Designing an antibody Fv against a replicative helicase loader/inhibitor

The target is the replicative helicase loader/inhibitor of Neobacillus drentensis.

Target sequence: MIKRETFALLTRITVFYDQFEVNQEKVNLWHEVLREYPLTEIQGNLLTFVRNSSYPPKLAELIACDNRMKRVPTWRKPGIQPPS

Starting heavy (HC) and light (LC) chains, each numbered sequentially: VH: DVQLQESGPSLVKPSQTLSLTCSVTGDSISGNFWSWIRKFPGNRLEYMGFVAYEGATEYNPSLKSRISITRDTSKNQYYLDLNSVTTEDTATYYCANGRLEYWGQGTLVTVSA VL: DIVLTQSPATLSVTPGNSVSLSCRASQSVRSDLHWYQQKSHESPRLLIKYASTLESGIPSRFSGSGSGTDFTLSINSVETEDFGMYFCQQDDDILATFGGGTKLEIK

Modelled complex:
Amino acid sequence: MIKRETFALLTRITVFYDQFEVNQEKVNLWHEVLREYPLTEIQGNLLTFVRNSSYPPKLAELIACDNRMKRVPTWRKPGIQPPS
Amino acid sequence: DVQLQESGPSLVKPSQTLSLTCSVTGDSISGNFWSWIRKFPGNRLEYMGFVAYEGATEYNPSLKSRISITRDTSKNQYYLDLNSVTTEDTATYYCANGRLEYWGQGTLVTVSA
Amino acid sequence: DIVLTQSPATLSVTPGNSVSLSCRASQSVRSDLHWYQQKSHESPRLLIKYASTLESGIPSRFSGSGSGTDFTLSINSVETEDFGMYFCQQDDDILATFGGGTKLEIK
């Protein structure tokens, strides 16, 4: 993504989480990583993240957002009900 | 396909506010970023600023206190207001998307007494 | 602000010849540099994105190269429809900036 897209993403996070701050230093540092990702992917990850967290995301949580964060353990013993 | 079209006055008097509208067709403005750019006589391009979909804005520091970019998602339009214009604000004004891939046709605005 | 300096200001070429246009940034913009063409009475047209990626629908005679501070737009075998203004633009900052332009004209 381009840097103004990173700016807009961070401002969108402030709409979901009042305690999240945006400043030039944060935009610059987050963009060093986010430049390698399309905006649409990271926005989708954000929308998934906000359904399950009352805390604002860390950068890694937006990049690595996938079904693994929602999985329940399946390595239990025979006869154990798997969670749905 | 996305199309952008500028509209507004072609002549503005010094000290007045220059107000332009960009009408977007073929997509919703609520899901994207929208820019204003101007081209001066002599072919110099200046990026004026943008508005993002939550209303977040960033403006060229040279225009800081004079510029406002707003939007109306119900009309699928976004706007440029430039206050206190001088003859040095005479330019062709373009609207464009945030990545500068799709541009309007441009509208010449002359600032003259 | 990131300043983009384009050279030459004007380039005269006979159709069929090849040309190179230069864009120099005042600080590294990595590969976040794009090239536009603007013909008389037209809007700017994106040619090259991210220094070297050809935009869809742009003829393969256009190519871009460079990274950091020094960038080049090349046109192999210039055609008559290629005459006009060429601008570089950077996205390494929140606000875009443009170069001063190179006018490509018939010799």
């Amino acid at each position: 993504m381009i840097k103004r897209e990173t700016f807009a993403l961070l401002t969108r996070i402030t709409v979901f989480y009042d305690q999240f701050e945006v400043n030039q230093e944060k935009v610059n540092l987050w963009h060093e990583v986010l430049r390698e990702y399309p905006l649409t992917e990271i926005q989708g990850n954000l929308l998934t993240f906000v359904r399950n967290s009352s805390y604002p995301p860390k950068l890694a949580e937006l990049i690595a957002c996938d079904n693994r964060m929602k999985r329940v353990p399946t390595w239990r013993k025979p006869g154990i009900q798997p969670p749905s | 396909d996305v199309q952008l079209q500028e509209s507004g006055p072609s002549l503005v008097k010094p000290s007045q506010t220059l107000s332009l509208t960009c009408s977007v067709t073929g997509d919703s403005i609520s899901g994207n970023f929208w820019s204003w750019i101007r081209k001066f006589p002599g072919n110099r391009l200046e990026y004026m600023g943008f508005v993002a979909y939550e209303g977040a804005t960033e403006y060229n520091p040279s225009l800081k206190s004079r510029i406002s970019i707003t939007r109306d998602t119900s009309k699928n339009q976004y706007y440029l207001d430039l206050n206190s214009v001088t003859t040095e604000d005479t330019a062709t004004y373009y609207c464009a998307n945030g990545r500068l891939e799709y541009w309007g046709q441009g509208t010449l605005v002359t600032v003259s007494a | 602000d990131i300043v983009l300096t384009q050279s030459p200001a004007t380039l005269s070429v006979t159709p069929g010849n090849s040309v190179s246009l230069s864009c120099r940034a005042s600080q590294s913009v990595r590969s976040d540099l794009h090239w536009y063409q603007q013909k008389s009475h037209e809007s700017p047209r994106l040619l090259i994105k991210y220094a070297s990626t050809l935009e869809s629908g742009i003829p393969s005679r256009f190519s871009g190269s460079g990274s950091g501070t020094d960038f080049t737009l090349s046109i192999n075998s210039v055609e008559t429809e290629d005459f006009g203004m060429y601008f570089c633009q950077q996205d390494d900052d929140i606000l875009a900036t443009f170069g001063g332009g190179t006018k490509l004209e018939i010799k």

All structures here are computed, so every effect on binding is a prediction rather than a measurement.

Round 1. What happens with HC A56S, HC E58K and LC R30S? HC A56 rests on target T11, HC E58 grazes F7, and LC R30 pairs with E32 while lying against the like-charged R35. Result: predicted binding is essentially unchanged, and the parent sequence stays. HC S56 keeps T11 and HC K58 packs on F7, but LC S30 loses its salt bridge, as does HC E54 with target R12. Losing an attraction and a repulsion together may even out at LC 30.

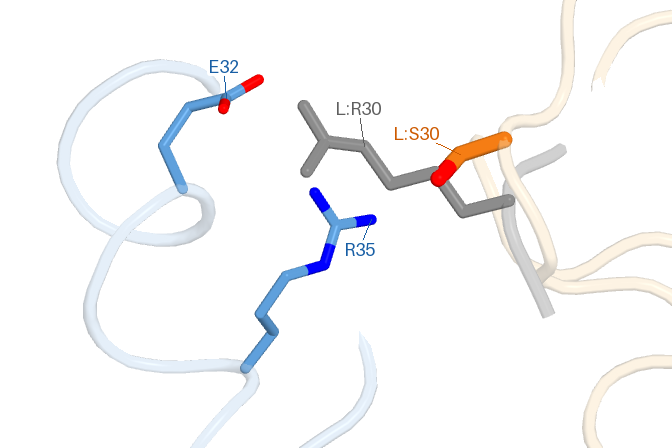
LC R30S beside target E32 and R35, with the old side chain gray, the new one orange and the target's residues blue. The close-ups each come from a single predicted structure, whose polar contacts are dashed; the text counts only contacts that most of the models share.

Round 2. Is there room for HC A56N, HC G98Y and LC I94K? HC A56 touches target T11, while HC G98 and LC I94 make backbone hydrogen bonds to R4. LC I94 also packs on K3, R4, F7 and V27. Result: the variant ranks far worse, with no reliable pose. Tyrosine may crowd the backbone's approach, or lysine may be repelled by target K3 and R4.

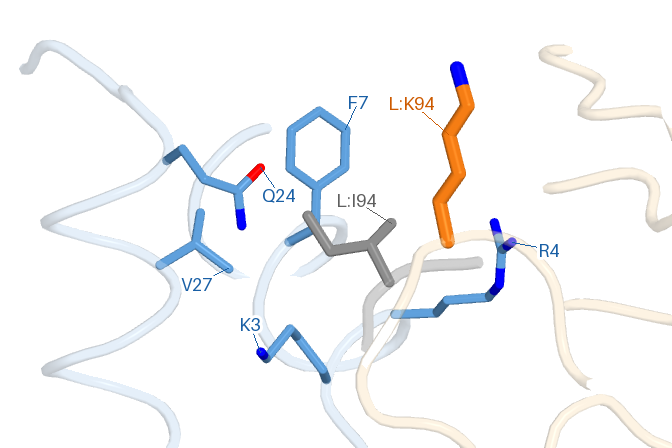
LC I94K with target K3, R4, F7 and V27.

Round 3. How do HC Y53F and HC E58Q fare? HC Y53 packs on target R12 and Q43, hydrogen-bonding to the latter, and HC E58 only brushes F7. Result: the design ranks better and becomes the parent sequence. HC F53 gives up the hydrogen bond but adds target A8 and L39, which HC F33 releases, and HC Q58 packs on F7. Both changes reduce polarity beside nonpolar surface, which may explain the gain.

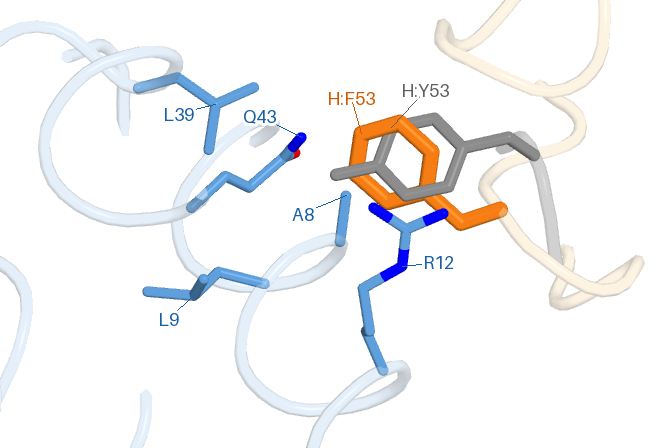
HC Y53F with target A8, R12, L39 and Q43.

Round 4. What follows from HC F33H, HC F50P and LC Q89R? HC F33 lies on target R4 and E5, HC F50 on R4 and F7, and LC Q89 just reaches R4. Result: this scores far below the parent sequence, and no pose is dependable. Replacing two phenylalanines around target R4 while bringing a positive charge near it probably undermines the site.

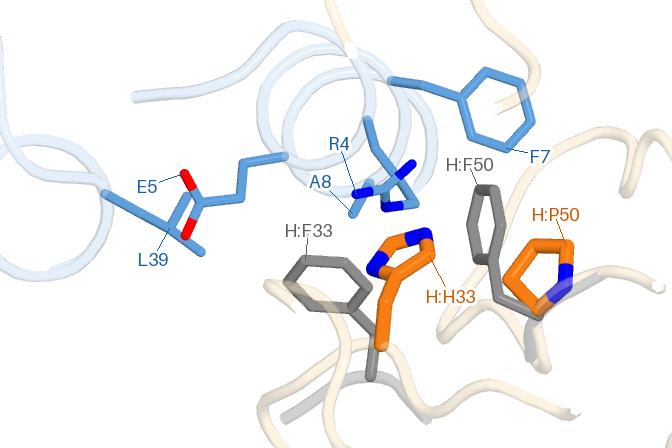
HC F33H and HC F50P laid onto the parent's pose, near target R4, E5 and F7.

Round 5. What about HC A56Y, HC R99K and LC I94D? HC A56 sits on target T11, and HC R99 touches I2 and pairs with E5. LC I94 covers K3, F7 and V27 and bonds to R4. Result: predicted binding is reduced. HC Y56 adds F7, but HC K99 only packs on E5. LC D94 gains a salt bridge to K3 and a hydrogen bond to Q24, losing F7, V27 and the R4 bond. The new polar links apparently cannot repay those losses.

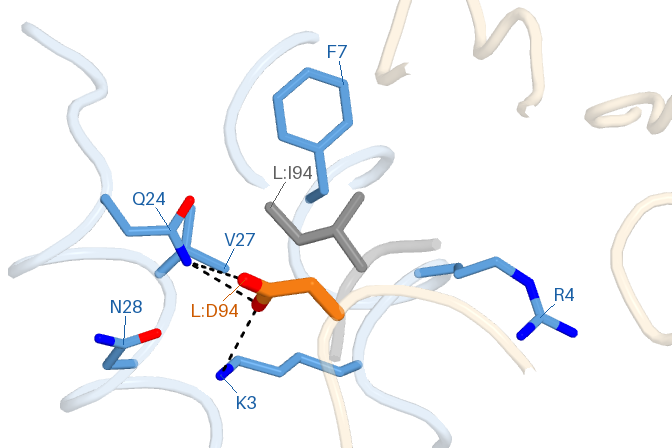
LC I94D among target K3, R4, F7, Q24 and V27.

Round 6. Where do HC R99Q, LC Q89D and LC D92T lead? HC R99 has its target I2 contact and E5 salt bridge, LC Q89 skims R4, and LC D92 bonds to K3 through the backbone. Result: the set is expected to enhance affinity and is carried forward. HC Q99 hydrogen-bonds to E5, LC T92 keeps the backbone bond, and LC D89 has no lasting contact. Glutamine may satisfy E5 without adding positive charge near target R4, though its share is not isolated.

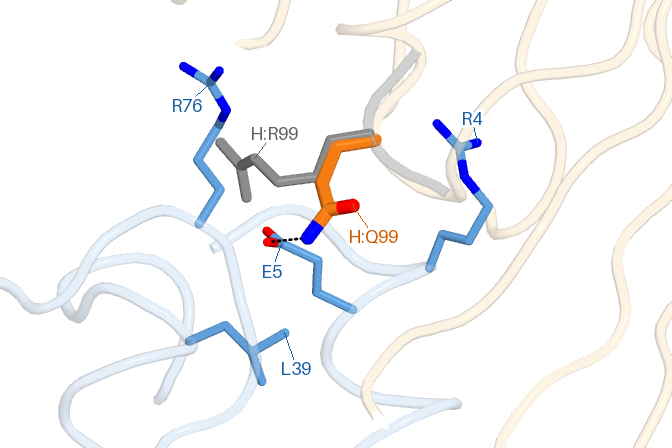
HC R99Q near target R4 and E5, with the old binder laid onto the new pose.

Round 7. What do HC D27W, HC F33Y and HC Q58I do? HC D27 is clear of the target, HC F33 packs on R4, E5 and A8, and HC Q58 on F7. Result: the variant ranks much lower. HC Y33 gains a hydrogen bond to E5 and loses A8, HC I58 keeps F7, and HC W27 stays unengaged. These contacts do not account for so large a drop.

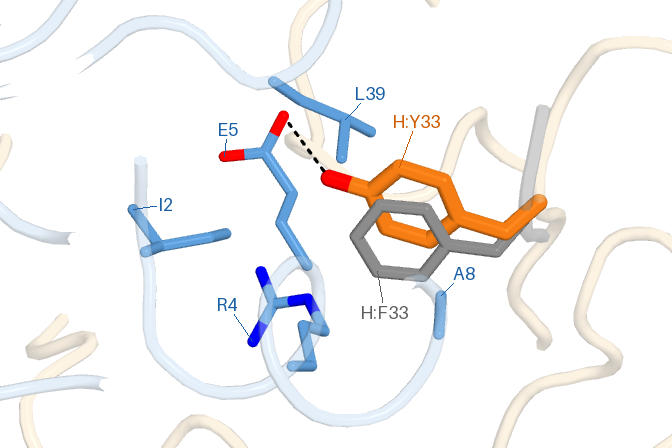
HC F33Y with target R4, E5 and A8.

Round 8. How does the pair HC F53D and LC I94D compare? HC F53 packs on target A8 and R12, while LC I94 covers K3, F7 and V27 and bonds to R4. Result: predicted binding is sharply reduced, and the pose is uncertain. Despite the basic target residues nearby, two short carboxylates probably cannot replace the nonpolar packing.

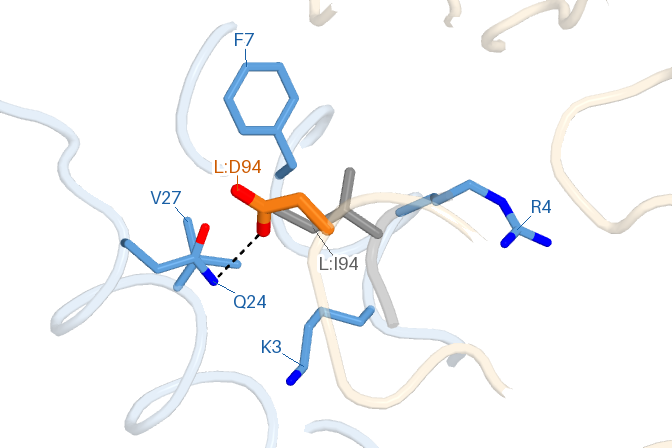
LC I94D near target K3, F7 and V27.

Round 9. Do HC G26K, HC G31K and LC R30I make a difference? Neither glycine holds a target contact, and LC R30 lies between the acidic E32 and basic R35. Result: the variant ranks about level, so the parent sequence is kept. Neither lysine engages, and LC I30 only grazes R35. As in round 1, the arginine's salt bridge looks dispensable.

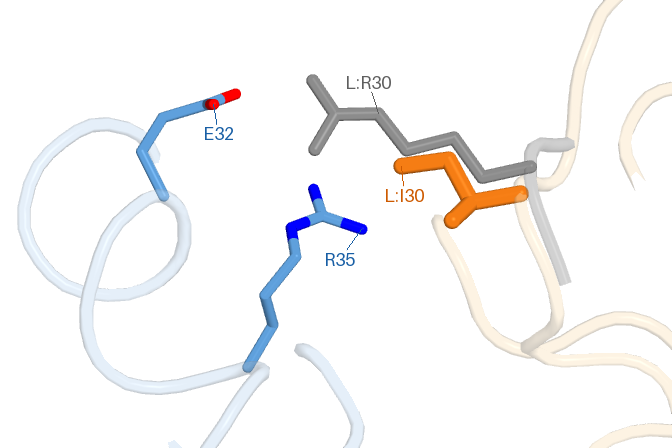
LC R30I beside target E32 and R35.

Round 10. What comes of HC N32F and HC E54F? HC N32 has no stable target contact, and HC E54 currently packs on V15. Result: the pair scores far below the parent sequence, without a trustworthy pose. Either ring might distort its loop, and the acid near target R12 is gone, but the cause is unresolved.

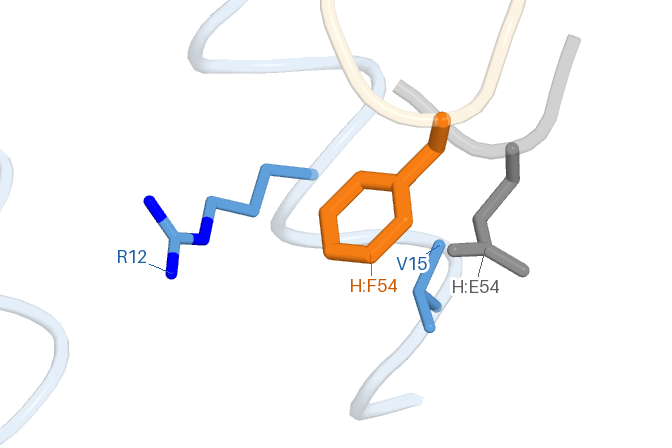
HC E54F with target R12 and V15.

Round 11. How does the site respond to HC G31T and HC F50W? HC G31 is off the interface, and HC F50 packs on target R4 and F7. Result: it ranks far worse. HC T31 brushes Q43, and HC W50 leaves R4 to cover F7, A8 and T11. The pose shifts, taking HC A56 off T11 and HC Q58 off F7, which suggests tryptophan is too bulky here.

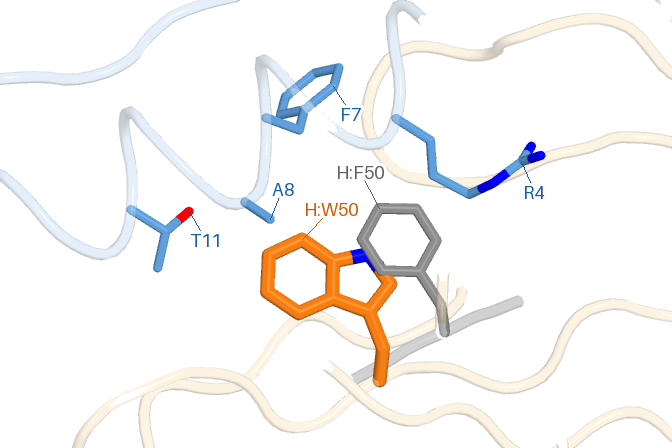
HC F50W with target R4, F7, A8 and T11.

Round 12. What of HC D27N, HC N32V and HC Y102K, where none of the old residues steadily touches the target? Result: the design ranks lower. The replacements make no steady contacts either, so any explanation is indirect, perhaps altered loop support.

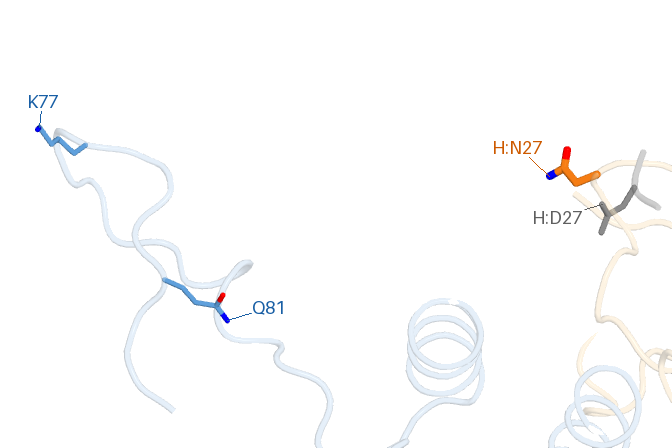
HC D27N with target K77 and Q81.

Round 13. What happens when HC A52V joins the reversions LC D89Q and LC T92D? HC A52 touches target A8, LC D89 is unengaged, and LC T92 has the backbone bond to K3. Result: predicted binding is improved, giving a new parent sequence. HC V52 spans F7, A8 and T11, LC Q89 grazes R4, and LC D92 adds a salt bridge to R35. HC E54 regains its R12 bridge, while HC F53 leaves A8 and R12. Fuller packing and restored charge pairs could both contribute.

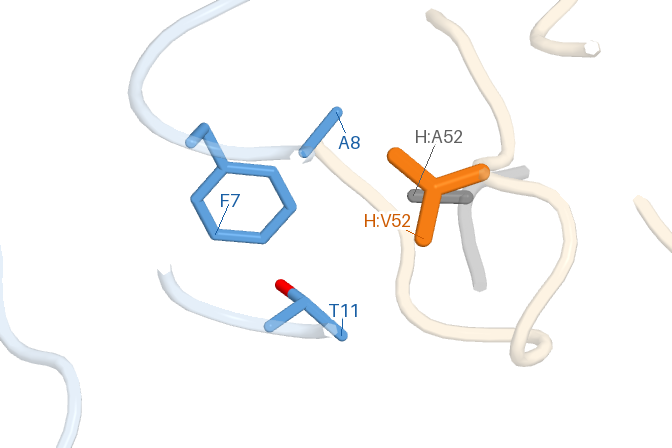
HC A52V against target F7, A8 and T11.

Round 14. How do HC F50E and HC E54D perform? HC F50 covers target R4 and F7, and HC E54 packs on R12 and V15, forming a salt bridge with R12. Result: they are expected to reduce affinity greatly. HC E50 touches R4 without a salt bridge and loses F7, HC D54 keeps only V15, and LC I94 loses its bond to R4. Lost aromatic packing and the shorter acid's reach are both plausible causes.

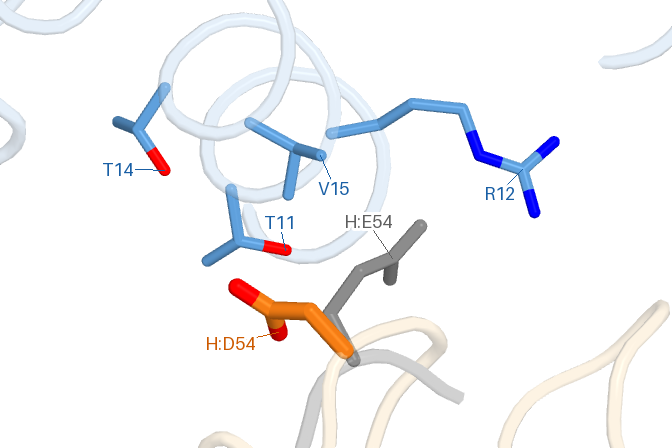
HC E54D near target R12 and V15.

Round 15. What if HC E54D comes with HC Q99F and LC R30D? HC E54 contacts target R12 and V15, HC Q99 hydrogen-bonds to E5, and LC R30 pairs with E32 beside R35. Result: the variant ranks far lower. HC D54 again misses R12, HC F99 trades E5 for I2 and G79, and LC D30 pairs with R35 instead. That new bridge seems too little to offset the lost polar partners.

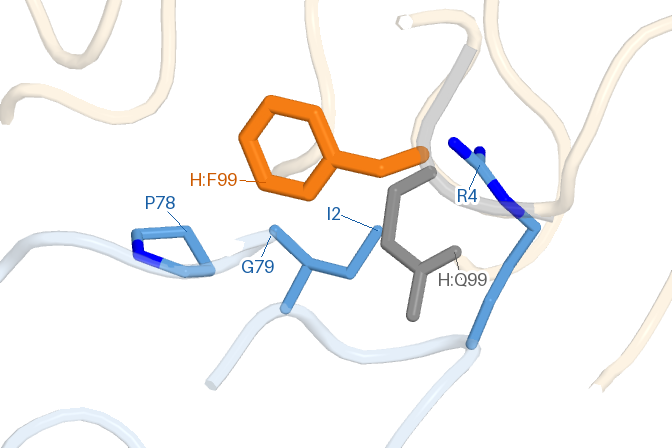
HC Q99F near target I2 and G79, with the old binder laid onto the new pose.

Round 16. What is the effect of HC A56D, LC D32Y and LC A96E? HC A56 now packs on target F7, LC D32 pairs with R35, and LC A96 is at the edge of R4. Result: predicted binding is greatly reduced, and no convincing pose emerges. Removing a salt bridge while forcing two acids into small sites may be too costly.

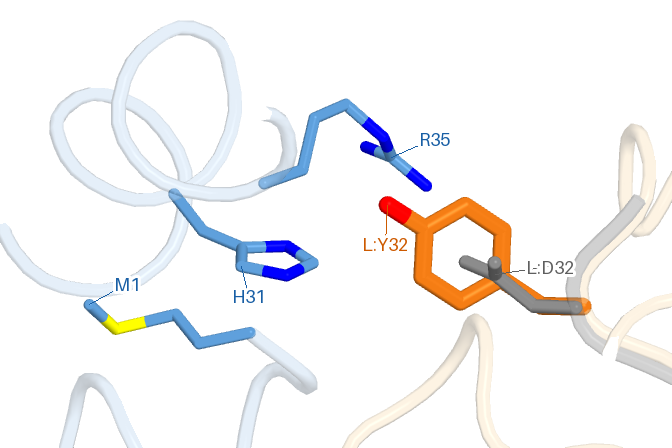
LC D32Y laid onto the parent's pose, near target H31 and R35.

Round 17. How do HC V52E and LC Q89T compare with the parent sequence? HC V52 packs on target F7, A8 and T11, and LC Q89 lightly touches R4. Result: they score far below it. HC E52 retains all three neighbors, and LC T89 makes no steady contact. Burying a charge against this largely nonpolar patch is the likely cost.

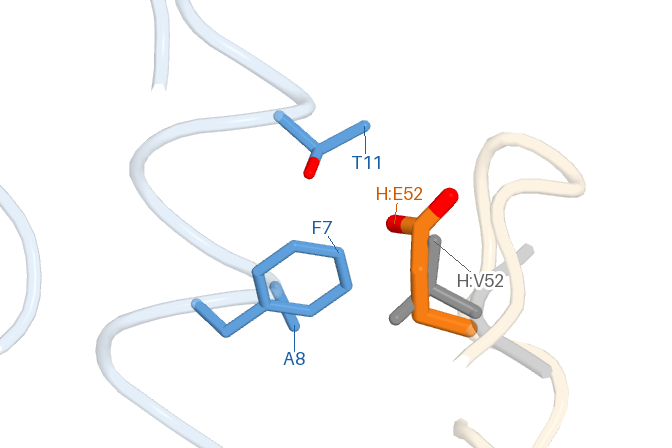
HC V52E against target F7, A8 and T11.

The best design comes from round 13. It carries HC A52V, Y53F, E58Q and R99Q with the original light chain, ranks far better than the start, and has a confidently modelled interface.

Final sequences: VH: DVQLQESGPSLVKPSQTLSLTCSVTGDSISGNFWSWIRKFPGNRLEYMGFVVFEGATQYNPSLKSRISITRDTSKNQYYLDLNSVTTEDTATYYCANGQLEYWGQGTLVTVSA VL: DIVLTQSPATLSVTPGNSVSLSCRASQSVRSDLHWYQQKSHESPRLLIKYASTLESGIPSRFSGSGSGTDFTLSINSVETEDFGMYFCQQDDDILATFGGGTKLEIK

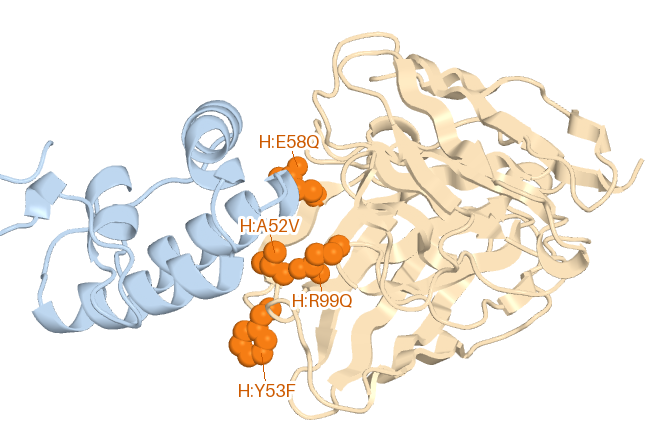
The final complex, with the target pale blue, the binder pale orange and side chains that differ from the start as orange spheres.

What does this target want from a binder? The predictions favor nonpolar cover over target R4, F7, A8 and T11: phenylalanines at HC 33 and 50, valine at HC 52, alanine at HC 56 and isoleucine at LC 94. They favor neutral glutamines at HC 58, on F7, and HC 99, bonded to E5. Acids belong opposite target arginines: LC D91 at R4, LC D32 and D92 at R35, and the longer HC E54 at R12. HC G98, LC I94 and LC D92 supply backbone bonds to R4 and K3. LC 30 appears to tolerate neutral replacements, and HC F53 ends without a steady contact.

The predictions disfavor charges at HC 50, HC 52 or LC 94, extra bulk at HC 50 or 98, and a shorter acid at HC 54. Because every round combines changes, these preferences are inferences from groups of changes.